The surface covered by the antibody lay in the C-terminal part of an SCP2 sterol-binding domain-containing protein from Actinomycetota. It comprised a largely nonpolar helix, a neighbouring strand and a further helix, bordered by loops and charged side chains. All structures and binding outcomes described here were computed, and none was measured.

Target sequence: MDLQYIKHYIAALPAMAQPHQEKIRGRDGTIKLAVGEAGTYMVTLRDGVVATEEGDGSADVTVRMSPQDFTKLTNGTLNVLAAAALGRIRFEGDMSLLIQLRAAFEG

Starting antibody Fv: VH: EVQLQQSGAELARPGASVKLSCKASGYSFTKAVIQWVKQRPGQGLEWIGAIIVNSDYTRYIQNFKGKATLTADKSSSTAYMQLSSLASEDSAVYYCARDRVTEDTSVMAYWGQGTSVTVSS VL: DIVMTQSPASLSMAIGEKVTIRCITSTDVKKNLNWYQQKPGEPPKLLISEATTLQPGVPSRFSSSGYGTDFVFTIENMLSEDVADYYCLQSDLFLSTFGGGTKLEIK

Predicted starting complex, target first:
């Protein structure tokens, strides 16, 4: 478990999202990622641009998961539906933003 | 063993609403993923939506947004689907299904017997 | 929503022949594709999950392959009990879509 890896990955989300700007455009909002001991992060989608910062605030959707499950998410080995059913990942609010962001990174 | 018992046949008038039930047994309902499927007579299967019971999170395919509403009652281990503004095209058999969930997989594996809904003028 | 193209819509085969059914998805679904069998008056039955994983109790004459957008389901040596409707189902981002189905009959 490398908490620095998680911090760096989240900080790199804007750059990783840039090639997918067209897929992200049209759905604006703020996502709160609470990644256990790795911290809480705010992810903002605006006009196809993704921005991230460490911190807490109000969000359109909140996602809570362990650092271990976040790492699986980043390397493509996490089954999100299974994790949600088992309570390892918890969602609150408008899930459409999460679906949109994730779809931008899928093939 | 996982079993899903669906409510009985429904006869409704156009414009009415109906609420279908799907009672689950066999293991913890709080870990359930319940999915709903429509099948018109002589037609194929049409996915409607799903609910994650522990969070009440729901997803619907576009054609059923505003038509179907999925809920769950943990105390009775029962999932519900309400169909609103019924029309003749809503006449169908409706199935509920429950996922087989492991740490790494979730797949729609256990099915109820279906509930017939008939909308007549 | 993902568009699923399943072919053929109907198929007549003699006992002992090889059955081939295809599903093509509009987007990359990786291995998230399942196959179901439905006999008249019965609910669907899961045969294959995650593109290739045969479910317990399903005969080995059933198989499937594929990844991404193109998937093939096969019955080796068709038997009379294989007469049924067959459906592919993709599951991605908490949404699912069935293919149009294939009616399998004995010639």
């Amino acid at each position: 478990m490398d908490l620095q890896y998680i911090k760096h990955y989240i900080a790199a989300l804007p750059a990783m999202a840039q090639p997918h700007q067209e897929k992200i455009r049209g759905r604006d909002g703020t996502i709160k990622l609470a990644v256990g001991e790795a911290g809480t992060y705010m992810v903002t989608l605006r006009d196809g641009v993704v921005a991230t910062e460490e911190g807490d605030g109000s969000a359109d959707v909140t996602v809570r998961m362990s650092p271990q499950d976040f790492t699986k998410l980043t390397n493509g080995t996490l089954n999100v539906l299974a994790a949600a059913a088992l309570g390892r990942i918890r969602f609150e609010g408008d899930m459409s933003l999460l679906i949109q962001l994730r779809a931008a990174f899928e093939g | 063993e996982v079993q899903l018992q669906q409510s009985g046949a429904e006869l409704a008038r156009p414009g009415a609403s109906v609420k279908l039930s799907c009672k689950a047994s066999g293991y913890s309902f709080t870990k359930a993923v319940i999915q709903w499927v429509k099948q018109r007579p002589g037609q194929g299967l049409e996915w409607i939506g799903a609910i994650i019971v522990n969070s009440d999170y729901t997803r619907y395919i576009q054609n059923f947004k505003g038509k179907a509403t999925l809920t769950a009652d943990k105390s009775s281990s029962t999932a519900y689907m309400q169909l609103s503004s019924l029309a003749s095209e809503d006449s169908a058999v409706y199935y509920c299904a429950r996922d087989r969930v492991t740490e790494d997989t979730s797949v729609m594996a256990y099915w109820g017997q279906g509930t017939s809904v008939t909308v007549s003028s | 929503d993902i568009v699923m193209t399943q072919s053929p819509a109907s198929l007549s085969m003699a006992i002992g022949e090889k059955v081939t059914i295809r599903c093509i998805t509009s987007t990359d679904v990786k291995k998230n594709l399942n196959w179901y069998q439905q006999k008249p008056g019965e609910p669907p039955k899961l045969l294959i999950s995650e593109a290739t994983t045969l479910q317990p109790g399903v005969p080995s004459r059933f198989s499937s392959s594929g990844y991404g957008t193109d998937f093939v389901f096969t019955i080796e040596n068709m038997l009379s009990e294989d007469v049924a409707d067959y459906y592919c189902l993709q599951s991605d981002l908490f949404l699912s879509t069935f293919g149009g189905g294939t009616k399998l009959e004995i010639k």

Antibody residues are labelled HC (heavy chain) or LC (light chain) and numbered sequentially along each chain. Residues without a chain label belong to the target. The starting design served as the first running best.

## Mutant 1: LC 30

Changing LC lysine 30 to methionine made no appreciable difference to predicted binding. In CDR-L1, the lysine had formed a salt bridge with Glu106 on the target's C-terminal tail, whereas the uncharged methionine found no stable partner. The ion pair apparently contributed little, as is common where water competes for both charges. The lysine was retained.

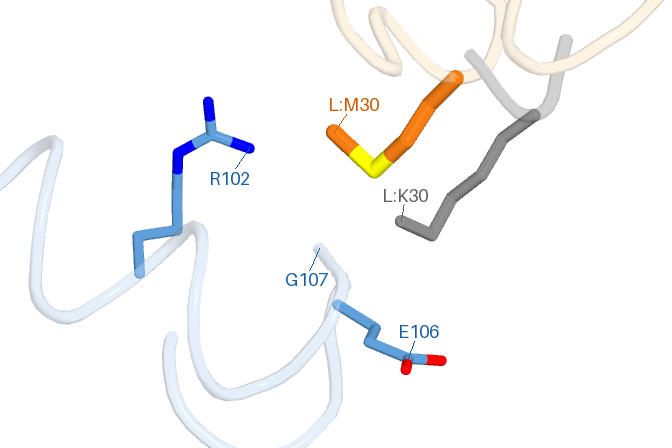
The change of LC lysine 30 to methionine is shown with Arg102, Glu106 and Gly107, with the old side chain in gray, the new one in orange and the target's residues in blue. Here and below, any dashes link polar atoms that lie close in one sampled model; only those that persist from model to model count as bonds in the text.

## Mutant 2: HC 31 and LC 94

With HC lysine 31 changed to glycine and LC phenylalanine 94 to glutamine, the target was predicted to be engaged less well than by the running best. The CDR-H1 lysine had rested against Leu86, but glycine only grazed Ala85. In CDR-L3, the phenylalanine had lain against Val80, Leu81 and Phe91, while the polar glutamine merely brushed Arg102. HC Val33 also lost its hold on Leu81 and Ala85, and the LC Lys30 salt bridge broke. Reduced nonpolar packing was a likely cause, though the two changes could not be separated. Neither was kept.

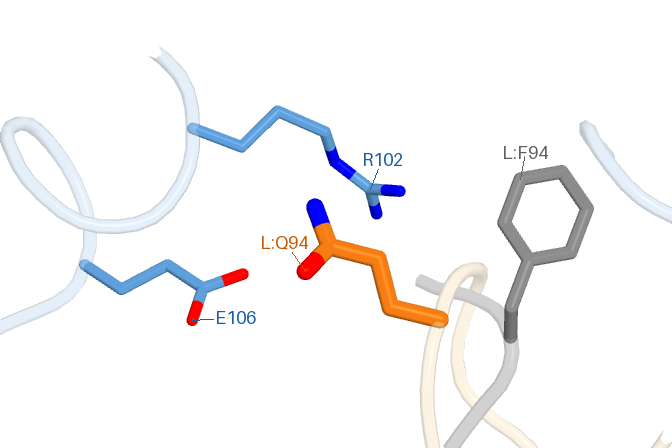
The change of LC phenylalanine 94 to glutamine is shown with Arg102 and Glu106, the old binder laid onto the new pose.

## Mutant 3: LC 28 and LC 91

After LC aspartate 28 was changed to phenylalanine and LC serine 91 to leucine, predicted affinity stood above that of the running best. Neither original residue had made steady contact with the target. The new CDR-L1 ring packed against Glu106, replacing a negative charge near that acidic residue with a surface able to cover it. The CDR-L3 leucine made no persistent contact in this model, although an indirect effect on its loop was possible. Both changes were carried forward, their separate contributions unknown.

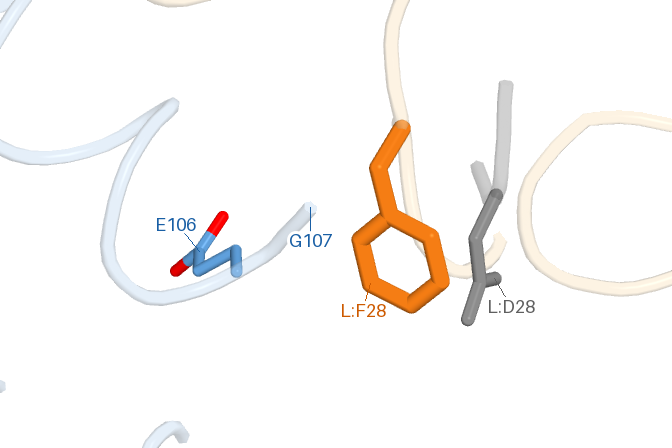
The change of LC aspartate 28 to phenylalanine is shown with Glu106 and Gly107.

## Mutant 4: HC 57 and LC 28

Changing HC tyrosine 57 to valine and LC phenylalanine 28 to valine left predicted binding about the same. The CDR-H2 tyrosine had packed against Phe91 and Met95, which the shorter valine scarcely reached, and LC Val28 lost the contact with Glu106. The thinner packing did not explain the unchanged outcome, but neither ring appeared essential at this stage. Both aromatic residues stayed in the running best.

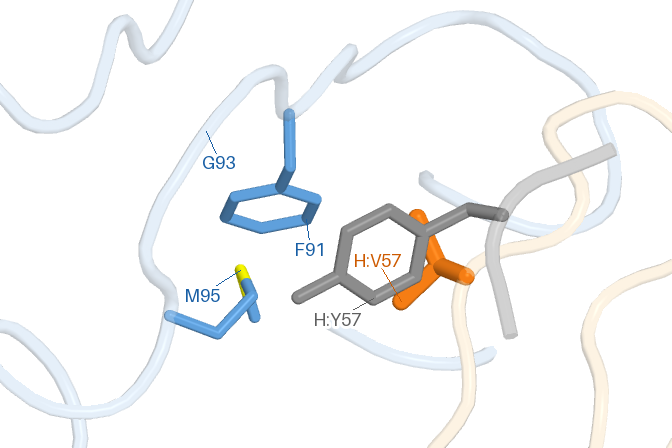
The change of HC tyrosine 57 to valine is shown with Phe91, Gly93 and Met95.

## Mutant 5: HC 106

With HC serine 106 changed to arginine, the modelled engagement of the target was far worse than for the running best. This CDR-H3 serine had sat against Leu81 and Ala82 on the nonpolar helix. The mutant could not be placed reliably on the target, so no new contacts could be assigned. Arginine probably brought a strongly hydrated charge to a patch with nothing to neutralize it. The change was discarded.

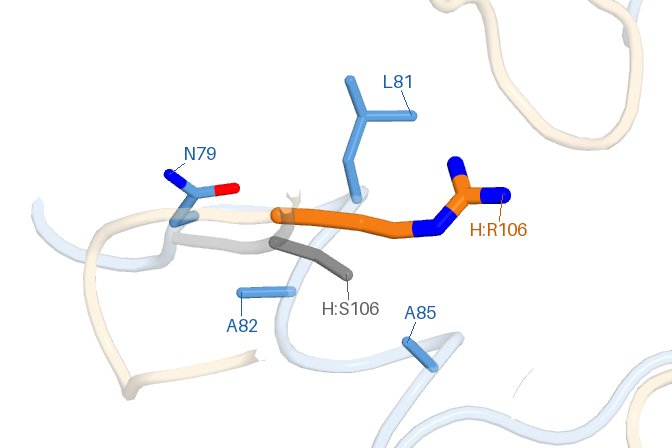
The change of HC serine 106 to arginine is shown with Asn79, Leu81, Ala82 and Ala85.

## Mutant 6: HC 30 and LC 93

Once HC threonine 30 had been changed to valine and LC leucine 93 to arginine, computed affinity fell below that of the running best. At HC 30, in CDR-H1, both side chains only skimmed Ala85. The CDR-L3 leucine, however, had nestled among Val80, Met95, Leu98, Ile99 and Arg102, and arginine exchanged all of these for Ala103. The salt bridge between LC Asp92 and Arg102 disappeared, as did the packing of LC Phe94 on Ala84 and Phe91. The contacts suggested that a cation was ill suited to a greasy site already flanked by an arginine, although that change was not tested alone. The pair was dropped.

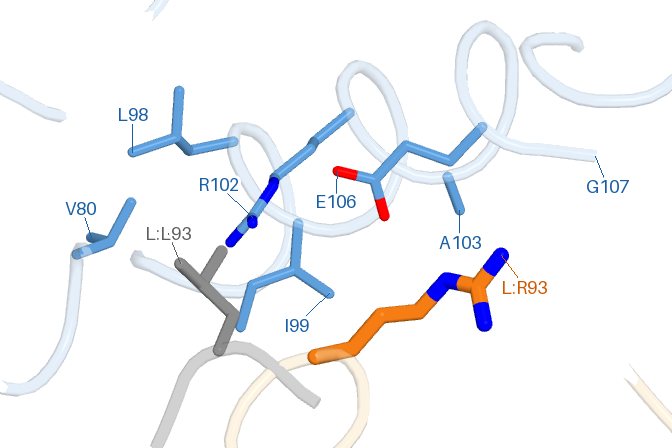
The change of LC leucine 93 to arginine is shown with Val80, Leu98, Ile99, Arg102 and Ala103.

## Mutant 7: HC 99 and HC 104

Changing HC aspartate 99 to alanine and HC aspartate 104 to glycine made predicted binding much weaker. Both lay in CDR-H3. HC Asp99 had only a marginal contact with Leu81, which alanine lacked. HC Asp104 had made a backbone hydrogen bond to Asn79, whereas glycine hardly met that residue. The hydrogen bonds from HC Glu103 to Arg88 and from HC Asn54 to Ala85 were also lost, and CDR-L3 shifted its packing. Glycine can form backbone hydrogen bonds too, so the loss may have reflected a looser or reshaped loop, caused by either change. Both aspartates were retained.

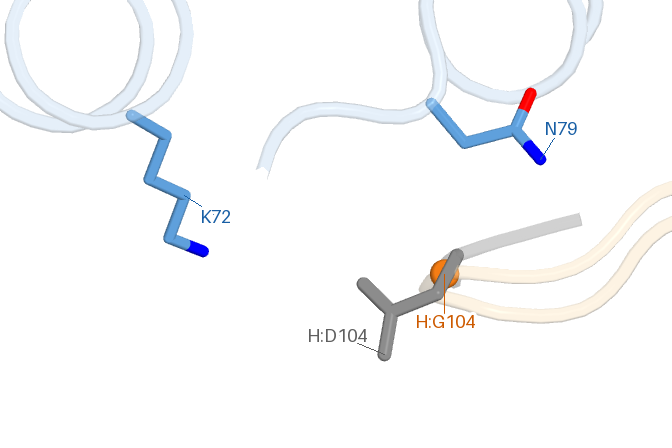
The change of HC aspartate 104 to glycine is shown with Lys72 and Asn79.

## Mutant 8: HC 52 and HC 101

With HC isoleucine 52 changed to leucine and HC valine 101 to glutamine, the target was expected to be held far less well than by the running best. The CDR-H2 isoleucine had covered Leu81 and Ala84, and the CDR-H3 valine had covered Ala82, Ala85 and Leu86. No dependable bound arrangement emerged for the mutant. Two β-branched side chains had been replaced against the same helix, and either the altered shape of leucine or the polarity of glutamine could have spoiled the fit. Neither change was adopted.

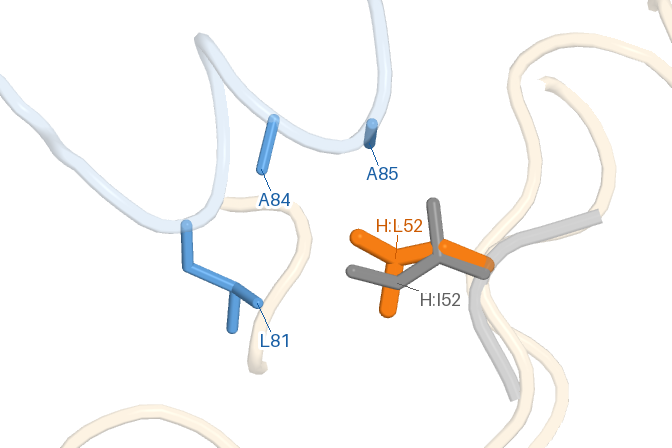
The change of HC isoleucine 52 to leucine is shown with Leu81, Ala84 and Ala85.

## Mutant 9: LC 93

Predicted affinity after the change of LC leucine 93 to valine exceeded that of the running best. Leucine had reached toward Met95, Leu98, Ile99 and Arg102, but valine settled against Val80 and Leu81. Its neighbour LC Phe94 moved the opposite way, leaving Val80 and Leu81 for Ile99 and Arg102, while HC Ile52 lost contact with Leu81. A nonpolar side chain branched close to the backbone seemed to let CDR-L3 seat itself more favorably between the helices. The valine was carried forward.

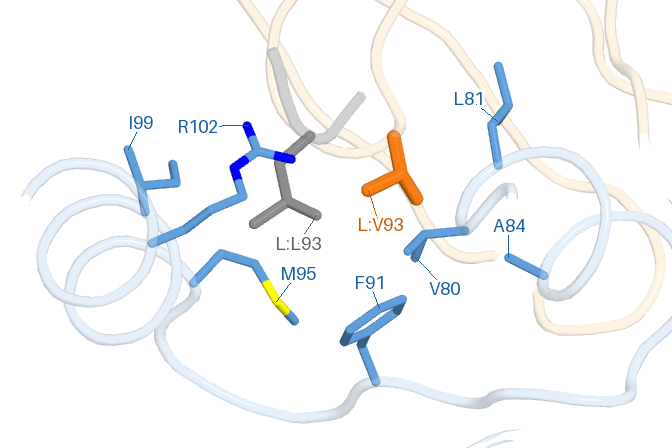
The change of LC leucine 93 to valine is shown with Val80, Leu81, Phe91, Met95, Ile99 and Arg102.

## Mutant 10: HC 106 and LC 94

Changing HC serine 106 to tyrosine and LC phenylalanine 94 to histidine strengthened predicted binding. The tyrosine kept the serine's contacts with Leu81 and Ala82 and extended to Ala85. Evidently the site had room for a large neutral ring, which pointed to charge or shape, more than bulk, as arginine's earlier difficulty.

LC Phe94 had spanned Phe91, Met95, Leu98, Ile99 and Arg102. The smaller, more polar histidine lay against Met95, Ser96 and Ile99, a partly polar surface that plausibly suited it. HC Tyr57 gained packing on Glu92 and hydrogen bonds to the backbone of Gly93 and Met95, while LC Lys30 lost one to the backbone of Gly76. Both changes joined the running best, and neither could be credited alone.

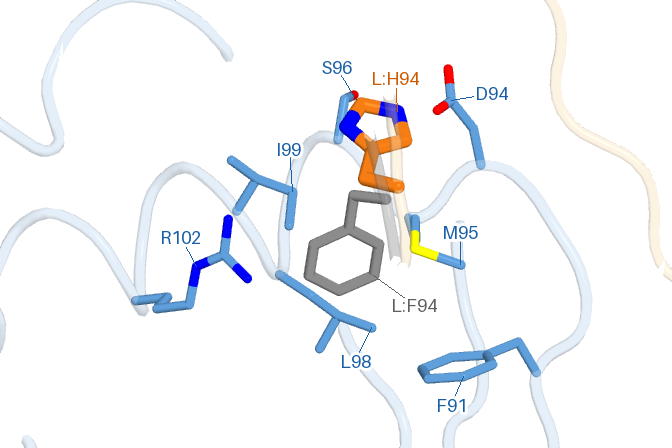
The change of LC phenylalanine 94 to histidine is shown with Phe91, Met95, Ser96, Ile99 and Arg102.

## Mutant 11: LC 93

With LC valine 93 changed to isoleucine, the target was predicted to be engaged about as well as by the running best. Valine by then contacted Val80, Leu81, Phe91 and Met95, and isoleucine met the same residues. The extra carbon was accommodated without evident benefit, consistent with a preference for β-branching over any exact size. Valine remained.

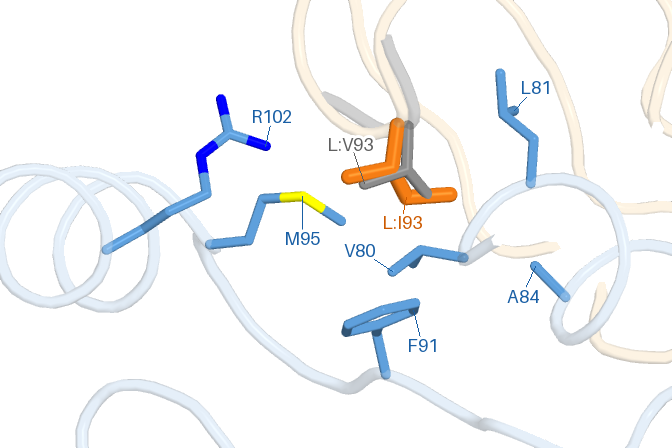
The change of LC valine 93 to isoleucine is shown with Val80, Leu81, Phe91 and Met95.

## Mutant 12: HC 31 and LC 94

After HC lysine 31 was changed to serine and LC histidine 94 to leucine, modelled affinity stood far below that of the running best. Serine made only glancing contact with Ala85 and Leu86, where the lysine's long chain had covered Leu86. Leucine gave up the histidine's packing on Met95, Ser96 and Ile99 for faint contacts with Leu81, Phe91 and Met95. LC Lys30 also stopped packing on Glu106. As in mutant 2, shortening HC 31 coincided with removing a ring at LC 94, so either could have been responsible. Both changes were set aside.

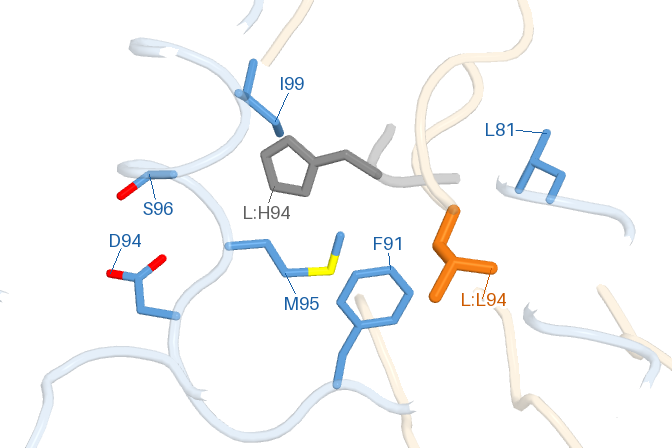
The change of LC histidine 94 to leucine is shown with Leu81, Phe91, Met95, Ser96 and Ile99.

## Mutant 13: LC 91

Changing LC leucine 91 to phenylalanine greatly weakened predicted binding. In the running best the leucine had come to rest on Leu81, but the ring made only slight contact there. The effects reached the heavy chain, where HC Asn54 lost its hydrogen bonds to the backbone of Ala84 and Ala85, and HC Tyr57 left Glu92. The larger, rigid side chain probably fitted poorly and displaced the antibody along the helix. Leucine was kept.

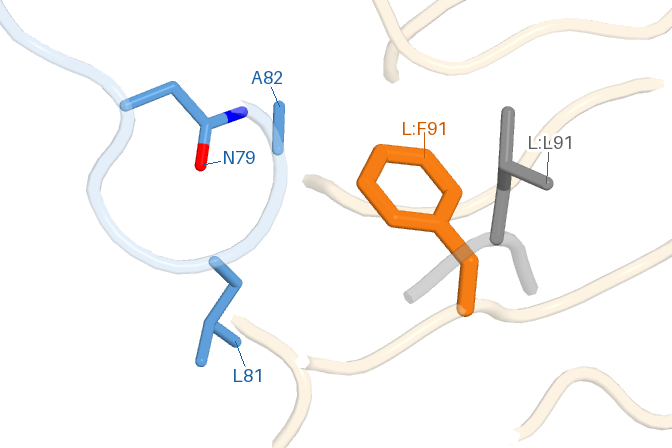
The change of LC leucine 91 to phenylalanine is shown with Asn79, Leu81 and Ala82, the old binder laid onto the new pose.

## Mutant 14: HC 101

With HC valine 101 changed to serine, predicted engagement of the target was much poorer than for the running best. The valine had fitted against Ala82 and Leu86, and the serine mutant yielded no trustworthy complex. Together with the glutamine in mutant 8, this single change suggested that the position needed a nonpolar side chain, since a polar group would shed water there with little in return. The valine stayed.

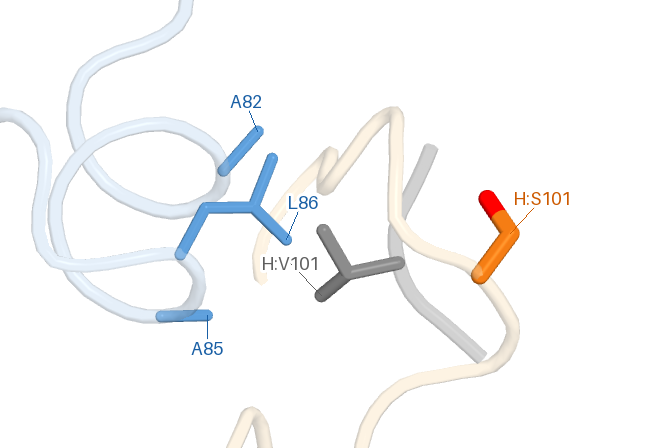
The change of HC valine 101 to serine is shown with Ala82, Ala85 and Leu86, the mutant laid onto the earlier design's pose.

## Mutant 15: HC 59 and LC 91

After HC arginine 59 was changed to aspartate and LC leucine 91 to arginine, computed affinity lay far below that of the running best. The CDR-H2 arginine had packed against Met95 and the leucine against Leu81, but the mutant's position on the target was too uncertain to show new contacts. One change shortened a side chain and reversed its charge, and the other set a bulky cation beside a nonpolar residue. Either might have sufficed, and neither was kept.

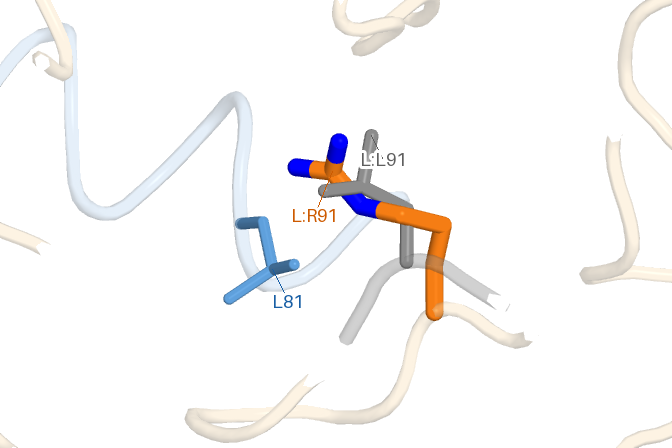
The change of LC leucine 91 to arginine is shown with Leu81.

## The final design

The best design overall was mutant 10, which carried HC Tyr106 and LC Phe28, Leu91, Val93 and His94. It had a confidently modelled interface and was predicted to bind far better than the starting antibody.

Final sequence: VH: EVQLQQSGAELARPGASVKLSCKASGYSFTKAVIQWVKQRPGQGLEWIGAIIVNSDYTRYIQNFKGKATLTADKSSSTAYMQLSSLASEDSAVYYCARDRVTEDTYVMAYWGQGTSVTVSS VL: DIVMTQSPASLSMAIGEKVTIRCITSTFVKKNLNWYQQKPGEPPKLLISEATTLQPGVPSRFSSSGYGTDFVFTIENMLSEDVADYYCLQLDVHLSTFGGGTKLEIK

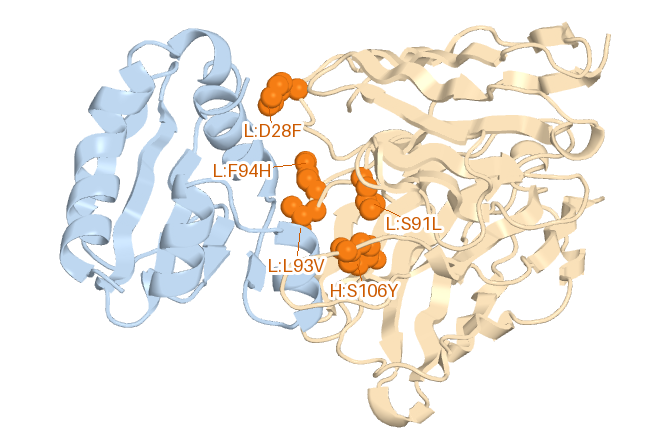
The whole final complex is shown with the target in pale blue, the binder in pale orange and the side chains that differ from the start as orange spheres.

## What the target wanted

Above all, the predictions favored close, uncharged packing on the helix from Val80 to Leu86. The clearest preferences were for a compact nonpolar residue at HC 101, leucine over phenylalanine at LC 91, and valine or isoleucine at LC 93. HC Val33, HC Ile52 and a neutral ring at HC 106 added to this cover.

Around that core, the favored design placed a ring at LC 94 against Met95 and Ile99, and long side chains at HC 31 and HC 59 against Leu86 and Met95, although these positions were only changed in pairs. It also kept hydrogen bonds involving backbone atoms at HC Asn54, Tyr57, Glu103 and Asp104, and salt bridges from HC Glu103 to Lys72 and from LC Asp92 to Arg102. The LC Lys30 salt bridge and the rings at LC 28 and HC 57 seemed dispensable when tested.

The predictions argued against arginine at HC 106, a polar residue at HC 101 and an aromatic ring at LC 91. Less certainly, because the changes were paired, they disfavored arginine at LC 91 or LC 93 and the joint removal of the CDR-H3 aspartates at HC 99 and HC 104.